# Shaping a nanobody against PasA

The target is PasA, a protein from Haliea, and the binder is a 119-residue nanobody.

Target sequence, possibly a single domain: MSSLRGQANHALYLGRILLQSWEQAQGAESLPAHLLAQAFGPAVRQHLLRAYGWFLLDLQKPAQLPAEPPACVAALPPTAPGKAQPAELTEFAQLEADGWLAPLLQEPGTETPRRSEGSLAATASGLPDRTELQSIADRLDAAFSRMGDLLDEC

Starting design: QVQLVESGGGLVQAGGSLRLSCAASGYSISTYTMGWYRQAPGKERELVAGITAGVGITFYADSVKGRFTISRDNAKNTVYLQMNSLKPEDTAVYYCAARDESKNFKRYWGQGTQVTVSS

Backbone model:
Amino acid sequence: MSSLRGQANHALYLGRILLQSWEQAQGAESLPAHLLAQAFGPAVRQHLLRAYGWFLLDLQKPAQLPAEPPACVAALPPTAPGKAQPAELTEFAQLEADGWLAPLLQEPGTETPRRSEGSLAATASGLPDRTELQSIADRLDAAFSRMGDLLDEC
Amino acid sequence: QVQLVESGGGLVQAGGSLRLSCAASGYSISTYTMGWYRQAPGKERELVAGITAGVGITFYADSVKGRFTISRDNAKNTVYLQMNSLKPEDTAVYYCAARDESKNFKRYWGQGTQVTVSS
Repeated sequence: MSSLRGQANHALYLGRILLQSWEQAQGAESLPAHLLAQAFGPAVRQHLLRAYGWFLLDLQKPAQLPAEPPACVAALPPTAPGKAQPAELTEFAQLEADGWLAPLLQEPGTETPRRSEGSLAATASGLPDRTELQSIADRLDAAFSRMGDLLDEC
Repeated sequence: QVQLVESGGGLVQAGGSLRLSCAASGYSISTYTMGWYRQAPGKERELVAGITAGVGITFYADSVKGRFTISRDNAKNTVYLQMNSLKPEDTAVYYCAARDESKNFKRYWGQGTQVTVSS
């Protein structure tokens, strides 16, 4: 669990536990959907952001690790002198700005409720709904698996 | 508070070049992920190019790769978009945007500058 990849996978797993519990609570129909979103959404988002941040550090392998995982590519420490940045960081920076990572990087609770903004299905509070967070978790898992293979995990 | 002012738009012939500038005030752009977005009539706003805070990774929409270059000058607190080999489909209002990593990713937008590419 102390490796960067291990920490990324662990955080992703915690997010998936909450997504599963959220789905079960929705199926039970004992609580209003908006309360479930308020209870689960922020916690799932935080776990997915931490998973993403640990994975970014694993890709970059900086000389000094920050105390907390970065929330985005922009928060990464400097690349070591003379080393090229991994091409994957460019892909992720674009996905943050205009792709499936963008919903994780939206300020919760500060937007007027809108469903037509960008490519997201936002909740009334501006948070992604359970289906969107599940999709992001699945995409993170696929990215971690593909890039874990590229990082020559034996 | 962040204020963004775009300049450098105008009318240009296809194949020509323009350089857009985005002057920021209020905070240093070095702590913001800066981007250029565009919106053509009847279309949704789309990403054109961006440059991250800190490490300075640049990224581009596929439609502009190899033709457009984003850069920043921290001393002038200004971000540039160099647009070469312009095409009529590049015609749009171009907006500068800043994303504040320290304030829960709050985004700031400029008022936009028109770019028109004639054939």

Structures and outcomes here all come from computational prediction, and none is measured. Residues are numbered sequentially along each chain, without an antibody numbering scheme.

The starting design rests CDR2 and part of its framework against a target helix. Binder Ile57 lies on target Leu89 and Thr90, Phe59 on Ala93, Gln94 and Ala97, and Leu47 on Ala97 and Asp98. Binder Tyr37 hydrogen-bonds to the backbone of target Ala97, the binder backbone at Tyr60 bonds to Gln94, and binder Arg99 forms a salt bridge with Glu96.

Nearby, binder Thr52 covers target Ala74. In CDR3, Glu101 meets target Cys72 and Ala74, Asn104 meets Glu107, and Phe105 sits against Ala71, Cys72 and Leu105. Each variant is built on, and compared with, the best design so far, called the working design.

## 1. V55Q

V55Q gives a better predicted binder. In CDR2, Val55 only grazes target Gln85, whereas glutamine hydrogen-bonds to it and to the backbone of Leu76 and Pro77. The longer side chain probably helps by reaching a surface that valine cannot. This variant becomes the working design.

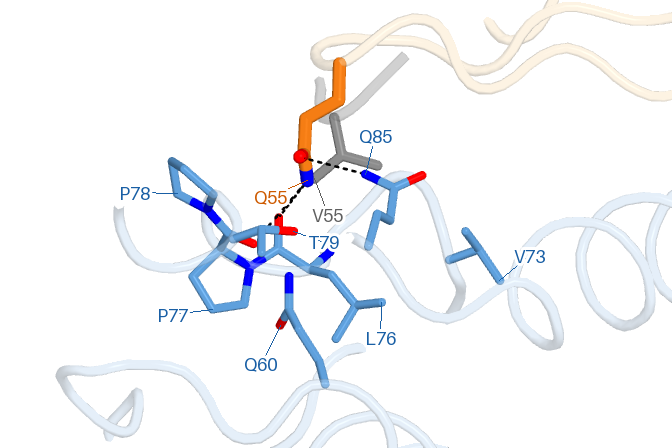
V55Q beside target Leu76, Pro77 and Gln85, with the old side chain gray, the new one orange and target residues blue. Dashes in these pictures mark polar contacts in a single prediction; only those that persist from model to model count as bonds in the text.

## 2. R99K

With R99K, the modelled interaction gets weaker. The salt bridge from CDR3 to target Glu96 gives way to a hydrogen bond with its backbone. Binder Glu101 now lies near the similarly charged Glu96, and binder Asn104 loses the hydrogen bond it makes to target Arg45 in the working design. Arginine's broad guanidinium group seems to pair with this carboxylate better than lysine's amine, and Arg99 stays.

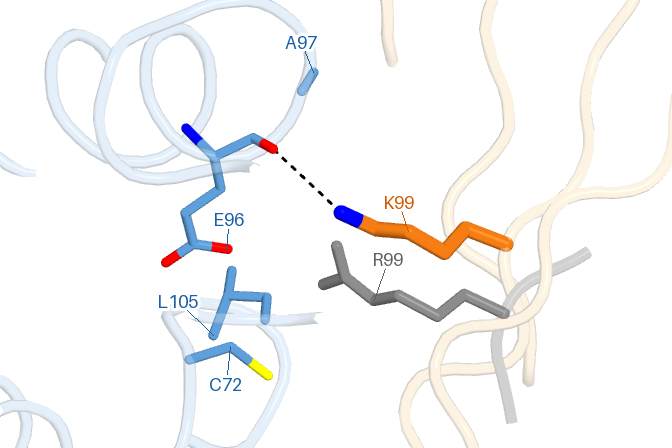
R99K with target Cys72, Glu96, Ala97 and Leu105.

## 3. T58R/E101D

T58R/E101D scores above the working design. Binder position 58, in CDR2, only brushes target Thr90 with either side chain. In CDR3, the shorter Asp101 touches target Ala74 as well as Cys72, while the bond from binder Asn104 to target Arg45 disappears. A closer fit at 101 may contribute, but neither mutation is tested alone. Both are carried forward.

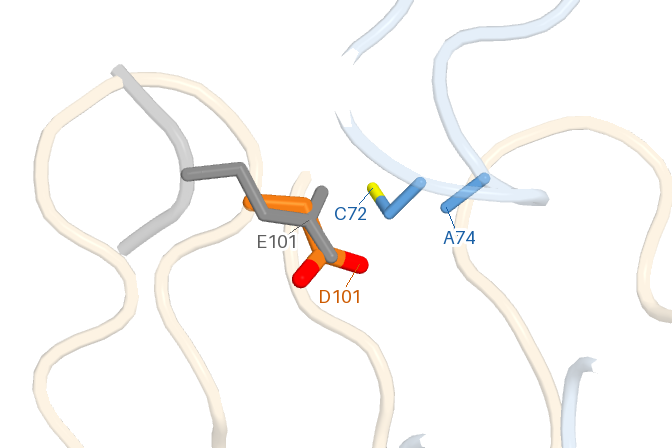
E101D with target Cys72 and Ala74.

## 4. N104M

N104M leaves predicted binding about level. Binder Asn104 rests against target Glu107, while Met104 makes a backbone-to-backbone hydrogen bond with it. Such a bond needs no particular side chain, which may explain the tolerance. The working design keeps asparagine.

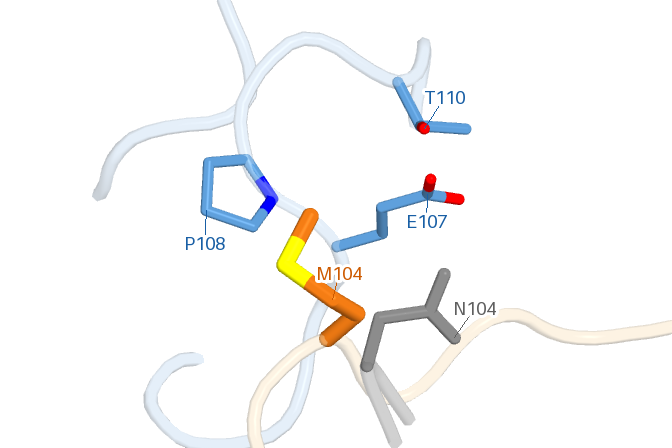
N104M near target Glu107, Pro108 and Thr110.

## 5. N104Y/F105W

N104Y/F105W is a poorer predicted binder. Binder Tyr104 leaves target Glu107 and only skims Arg45, Gln46, Leu49 and Leu105. Binder Trp105 still touches target Leu105 and adds backbone hydrogen bonds to it and Glu107, but loses Ala71 and Cys72. Two enlarged neighbours may fit this patch badly, though their effects cannot be separated. Neither is kept.

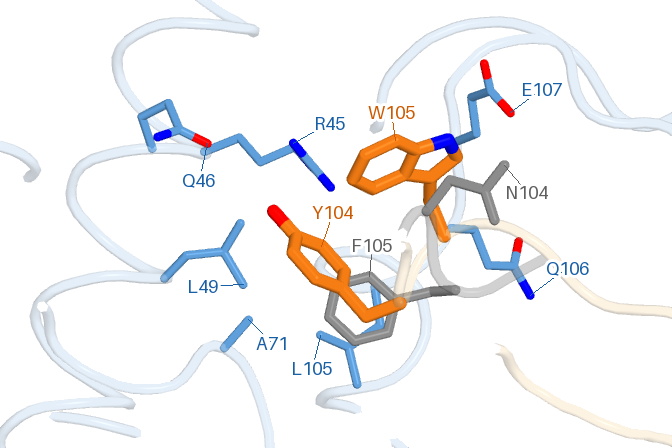
N104Y/F105W among target Arg45, Ala71, Leu105 and Glu107.

## 6. F59W

F59W scores far below the working design. Tryptophan covers the same target residues as phenylalanine: Ala93, Gln94 and Ala97. However, binder Leu47 loses contact with target Ala97, and binder Tyr60 loses its backbone bond to Gln94. The larger ring plausibly props the framework away from the helix, so Phe59 stays.

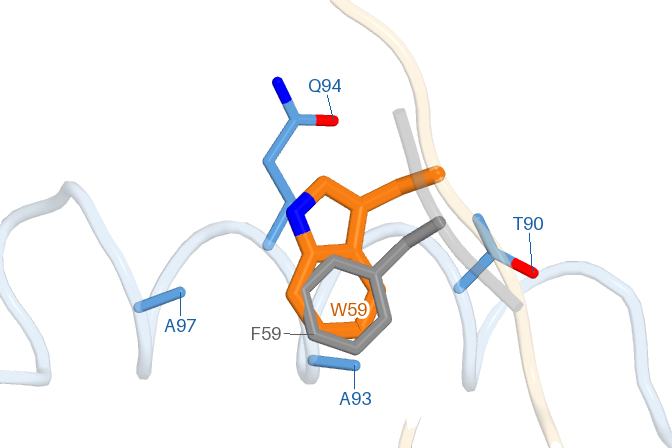
F59W with target Thr90, Ala93, Gln94 and Ala97.

## 7. F105Y

After F105Y, the modelled interaction is about as strong as before. The binder's ring still lies against target Ala71 and Leu105, though no longer Cys72. The site appears to accept an added hydroxyl without rewarding it, and the mutation is not adopted.

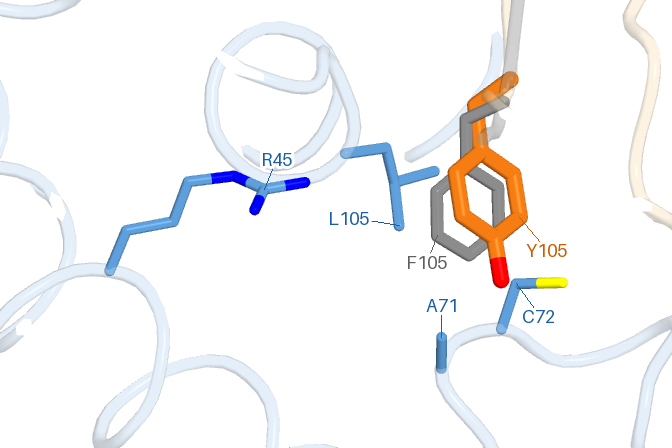
F105Y near target Arg45, Ala71, Cys72 and Leu105.

## 8. F59L/D101T

F59L/D101T makes a much poorer predicted binder and is dropped. It removes the ring lying on target Ala93, Gln94 and Ala97, along with the carboxylate beside Cys72 and Ala74. The nanobody can no longer be placed reliably, so there are no new contacts to interpret, and either mutation could be responsible.

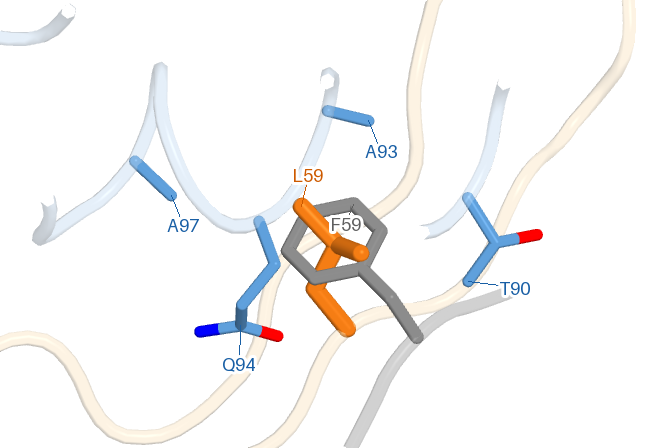
F59L with target Thr90, Ala93, Gln94 and Ala97.

## 9. F59H/D101L

With F59H/D101L, the modelled interaction gets far weaker, and no dependable arrangement emerges. Histidine offers the target's helical alanines a smaller, more polar ring, while leucine replaces the short acid beside Cys72 and Ala74 with hydrophobic bulk. Either change might disturb the fit. The working design is unchanged.

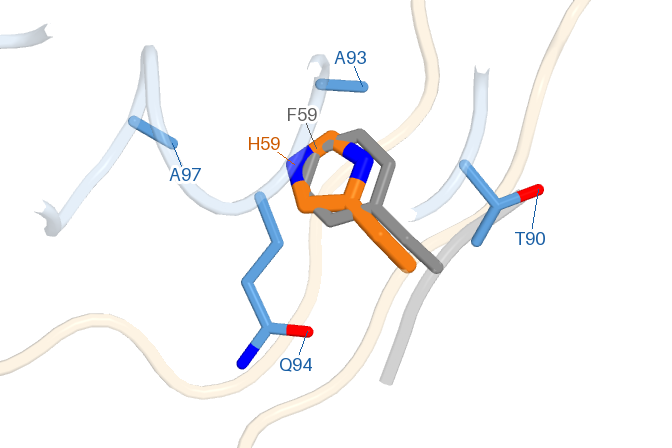
F59H with target Thr90, Ala93, Gln94 and Ala97.

## 10. T52R

T52R falls far below the working design in score. The binder's compact Thr52 sits directly on target Ala74, and there is probably no room for a long, charged arginine. That remains an inference, because the variant's position on the target is uncertain. Threonine is retained.

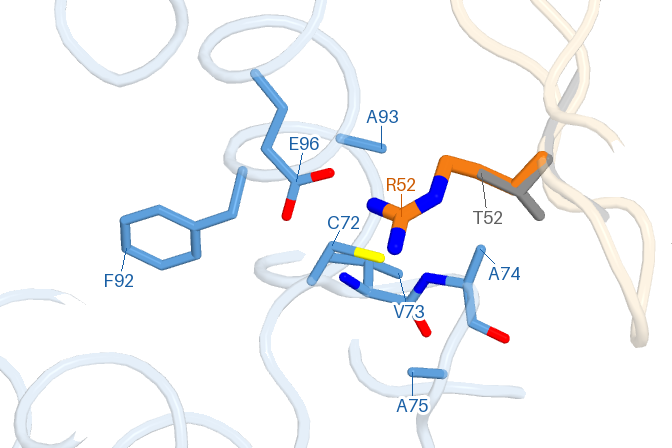
T52R laid onto the earlier design's pose, near target Cys72, Ala74, Phe92 and Glu96.

## 11. R107F

R107F is a far poorer predicted binder and is set aside. In CDR3, Arg107 makes only glancing contact with target Glu96, Ala97, Ala102 and Gln106, yet the phenylalanine variant has no reliable placement. Those light contacts do not explain so large a loss. Arginine may complement the acidic surroundings or support the shape of CDR3.

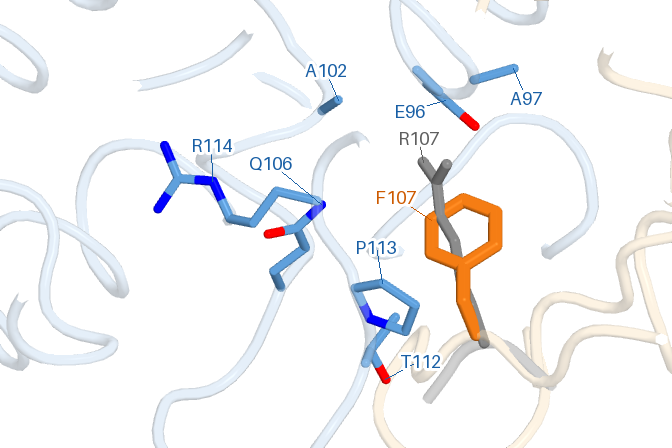
R107F laid onto the earlier design's pose, near target Glu96, Ala97, Ala102 and Gln106.

## 12. K106L

K106L scores roughly level with the working design. Neither lysine nor leucine at this CDR3 position touches the target consistently, which may be why the charge is dispensable. The nanobody does shift, and its Gln55 loses a hydrogen bond to target Thr79. Lys106 stays.

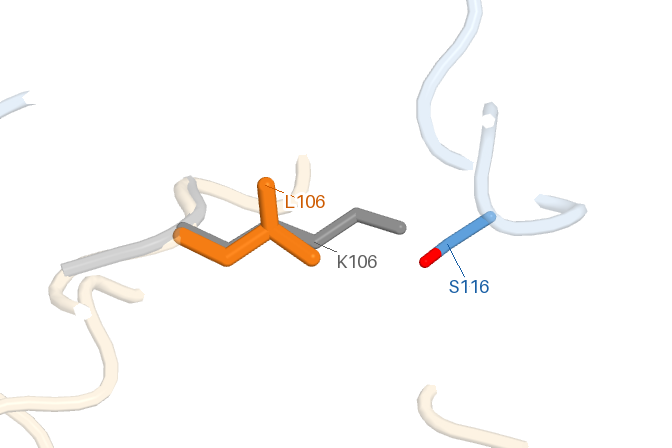
K106L near target Ser116, with the old binder laid onto the new pose.

## 13. R107I

R107I makes the modelled interaction much weaker. Isoleucine loses arginine's light contacts around target Glu96 and finds no lasting partner, and the nanobody sits differently. Both aromatic and aliphatic replacements are thus costly, suggesting that arginine's charge or hydrogen bonding helps maintain the arrangement. Binder Arg107 is kept.

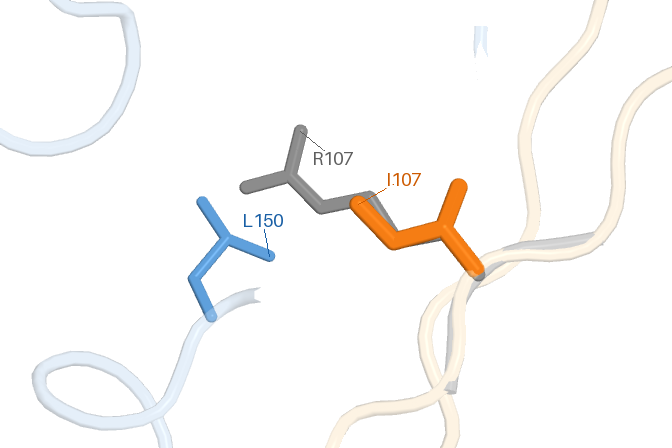
R107I near target Leu150, with the old binder laid onto the new pose.

## 14. F105L

F105L yields a poorer predicted binder. The binder's new leucine still touches target Leu105 but no longer reaches Ala71 or Cys72. Since tyrosine is tolerated here, a flat six-membered ring seems to span the patch better than a branched chain. The binder keeps Phe105.

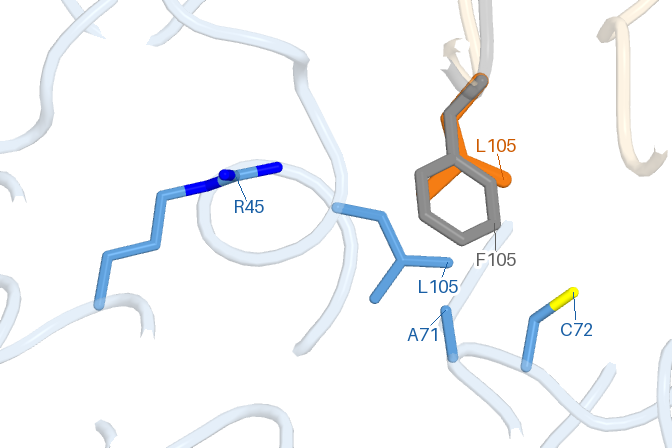
F105L near target Arg45, Ala71, Cys72 and Leu105.

## 15. D101F/K106H

D101F/K106H scores far below the working design and is discarded. Its placement is too uncertain to give contacts. Binder Asp101 lies against target Cys72 and Ala74, whereas Lys106 has no regular partner and tolerates leucine. Crowding by Phe101 is therefore a reasonable suspicion, although this pair cannot establish it.

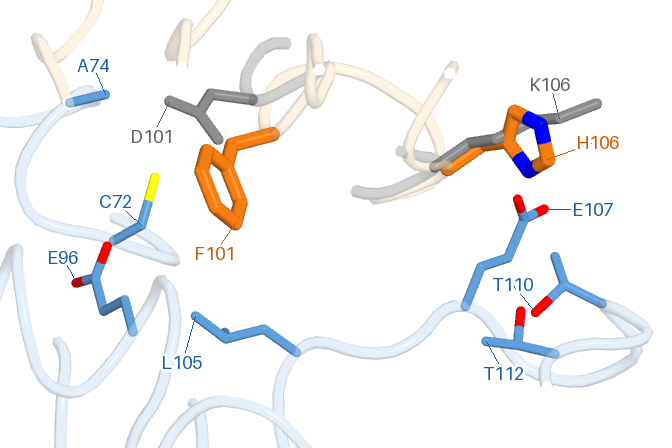
D101F/K106H with target Cys72, Ala74, Glu96 and Glu107.

## 16. Q55M

Q55M is about as good a predicted binder as the working design. Binder Gln55 hydrogen-bonds to target Thr79, Gln85 and the Pro77 backbone, and rests on Pro78. Methionine gives up those bonds and lies against Leu76 and Pro78. Nonpolar contact apparently compensates, suggesting that reach matters more than polarity here. Glutamine is retained.

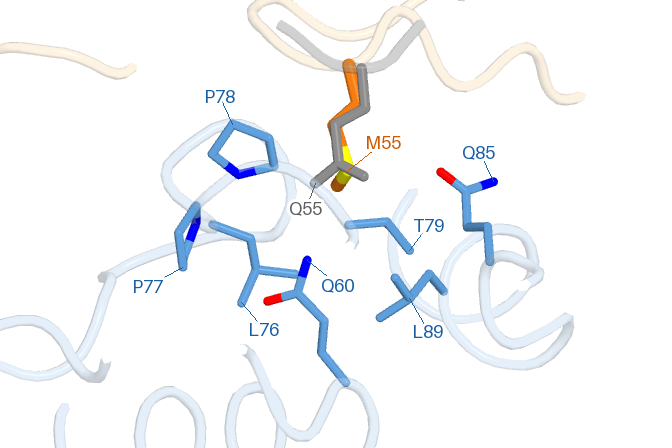
Q55M among target Leu76, Pro77, Pro78, Thr79 and Gln85.

## The resulting design

The best design is V55Q/T58R/E101D. It is a far better predicted binder than the start, and its interface is modelled with moderate confidence.

Final sequence: QVQLVESGGGLVQAGGSLRLSCAASGYSISTYTMGWYRQAPGKERELVAGITAGQGIRFYADSVKGRFTISRDNAKNTVYLQMNSLKPEDTAVYYCAARDDSKNFKRYWGQGTQVTVSS

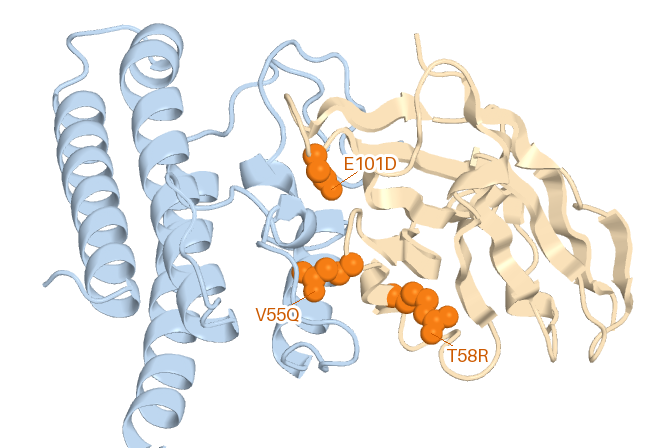
The whole final complex, with the target pale blue, the binder pale orange and the V55Q/T58R/E101D side chains as orange spheres.

## What PasA asks of a binder

The predictions favor a close fit along the target helix from Leu89 to Ala97. Binder Ile57, Phe59 and Leu47 supply hydrophobic contact, Tyr37 and the Tyr60 backbone supply hydrogen bonds, and Arg99 pairs with target Glu96.

Around this core, they favor a compact binder residue at 52, a long, flexible glutamine or methionine at 55, phenylalanine or tyrosine at 105, and arginine at 107. Arg58 and Asp101 are supported only as a pair. Position 104 accepts methionine and 106 accepts leucine, without predicted gain.

They disfavor tryptophan at 59, arginine at 52, lysine at 99, leucine at 105 and hydrophobic replacements at 107. Enlarging 104 and 105 together also weakens the modelled interaction, as does every tested pair that replaces Asp101.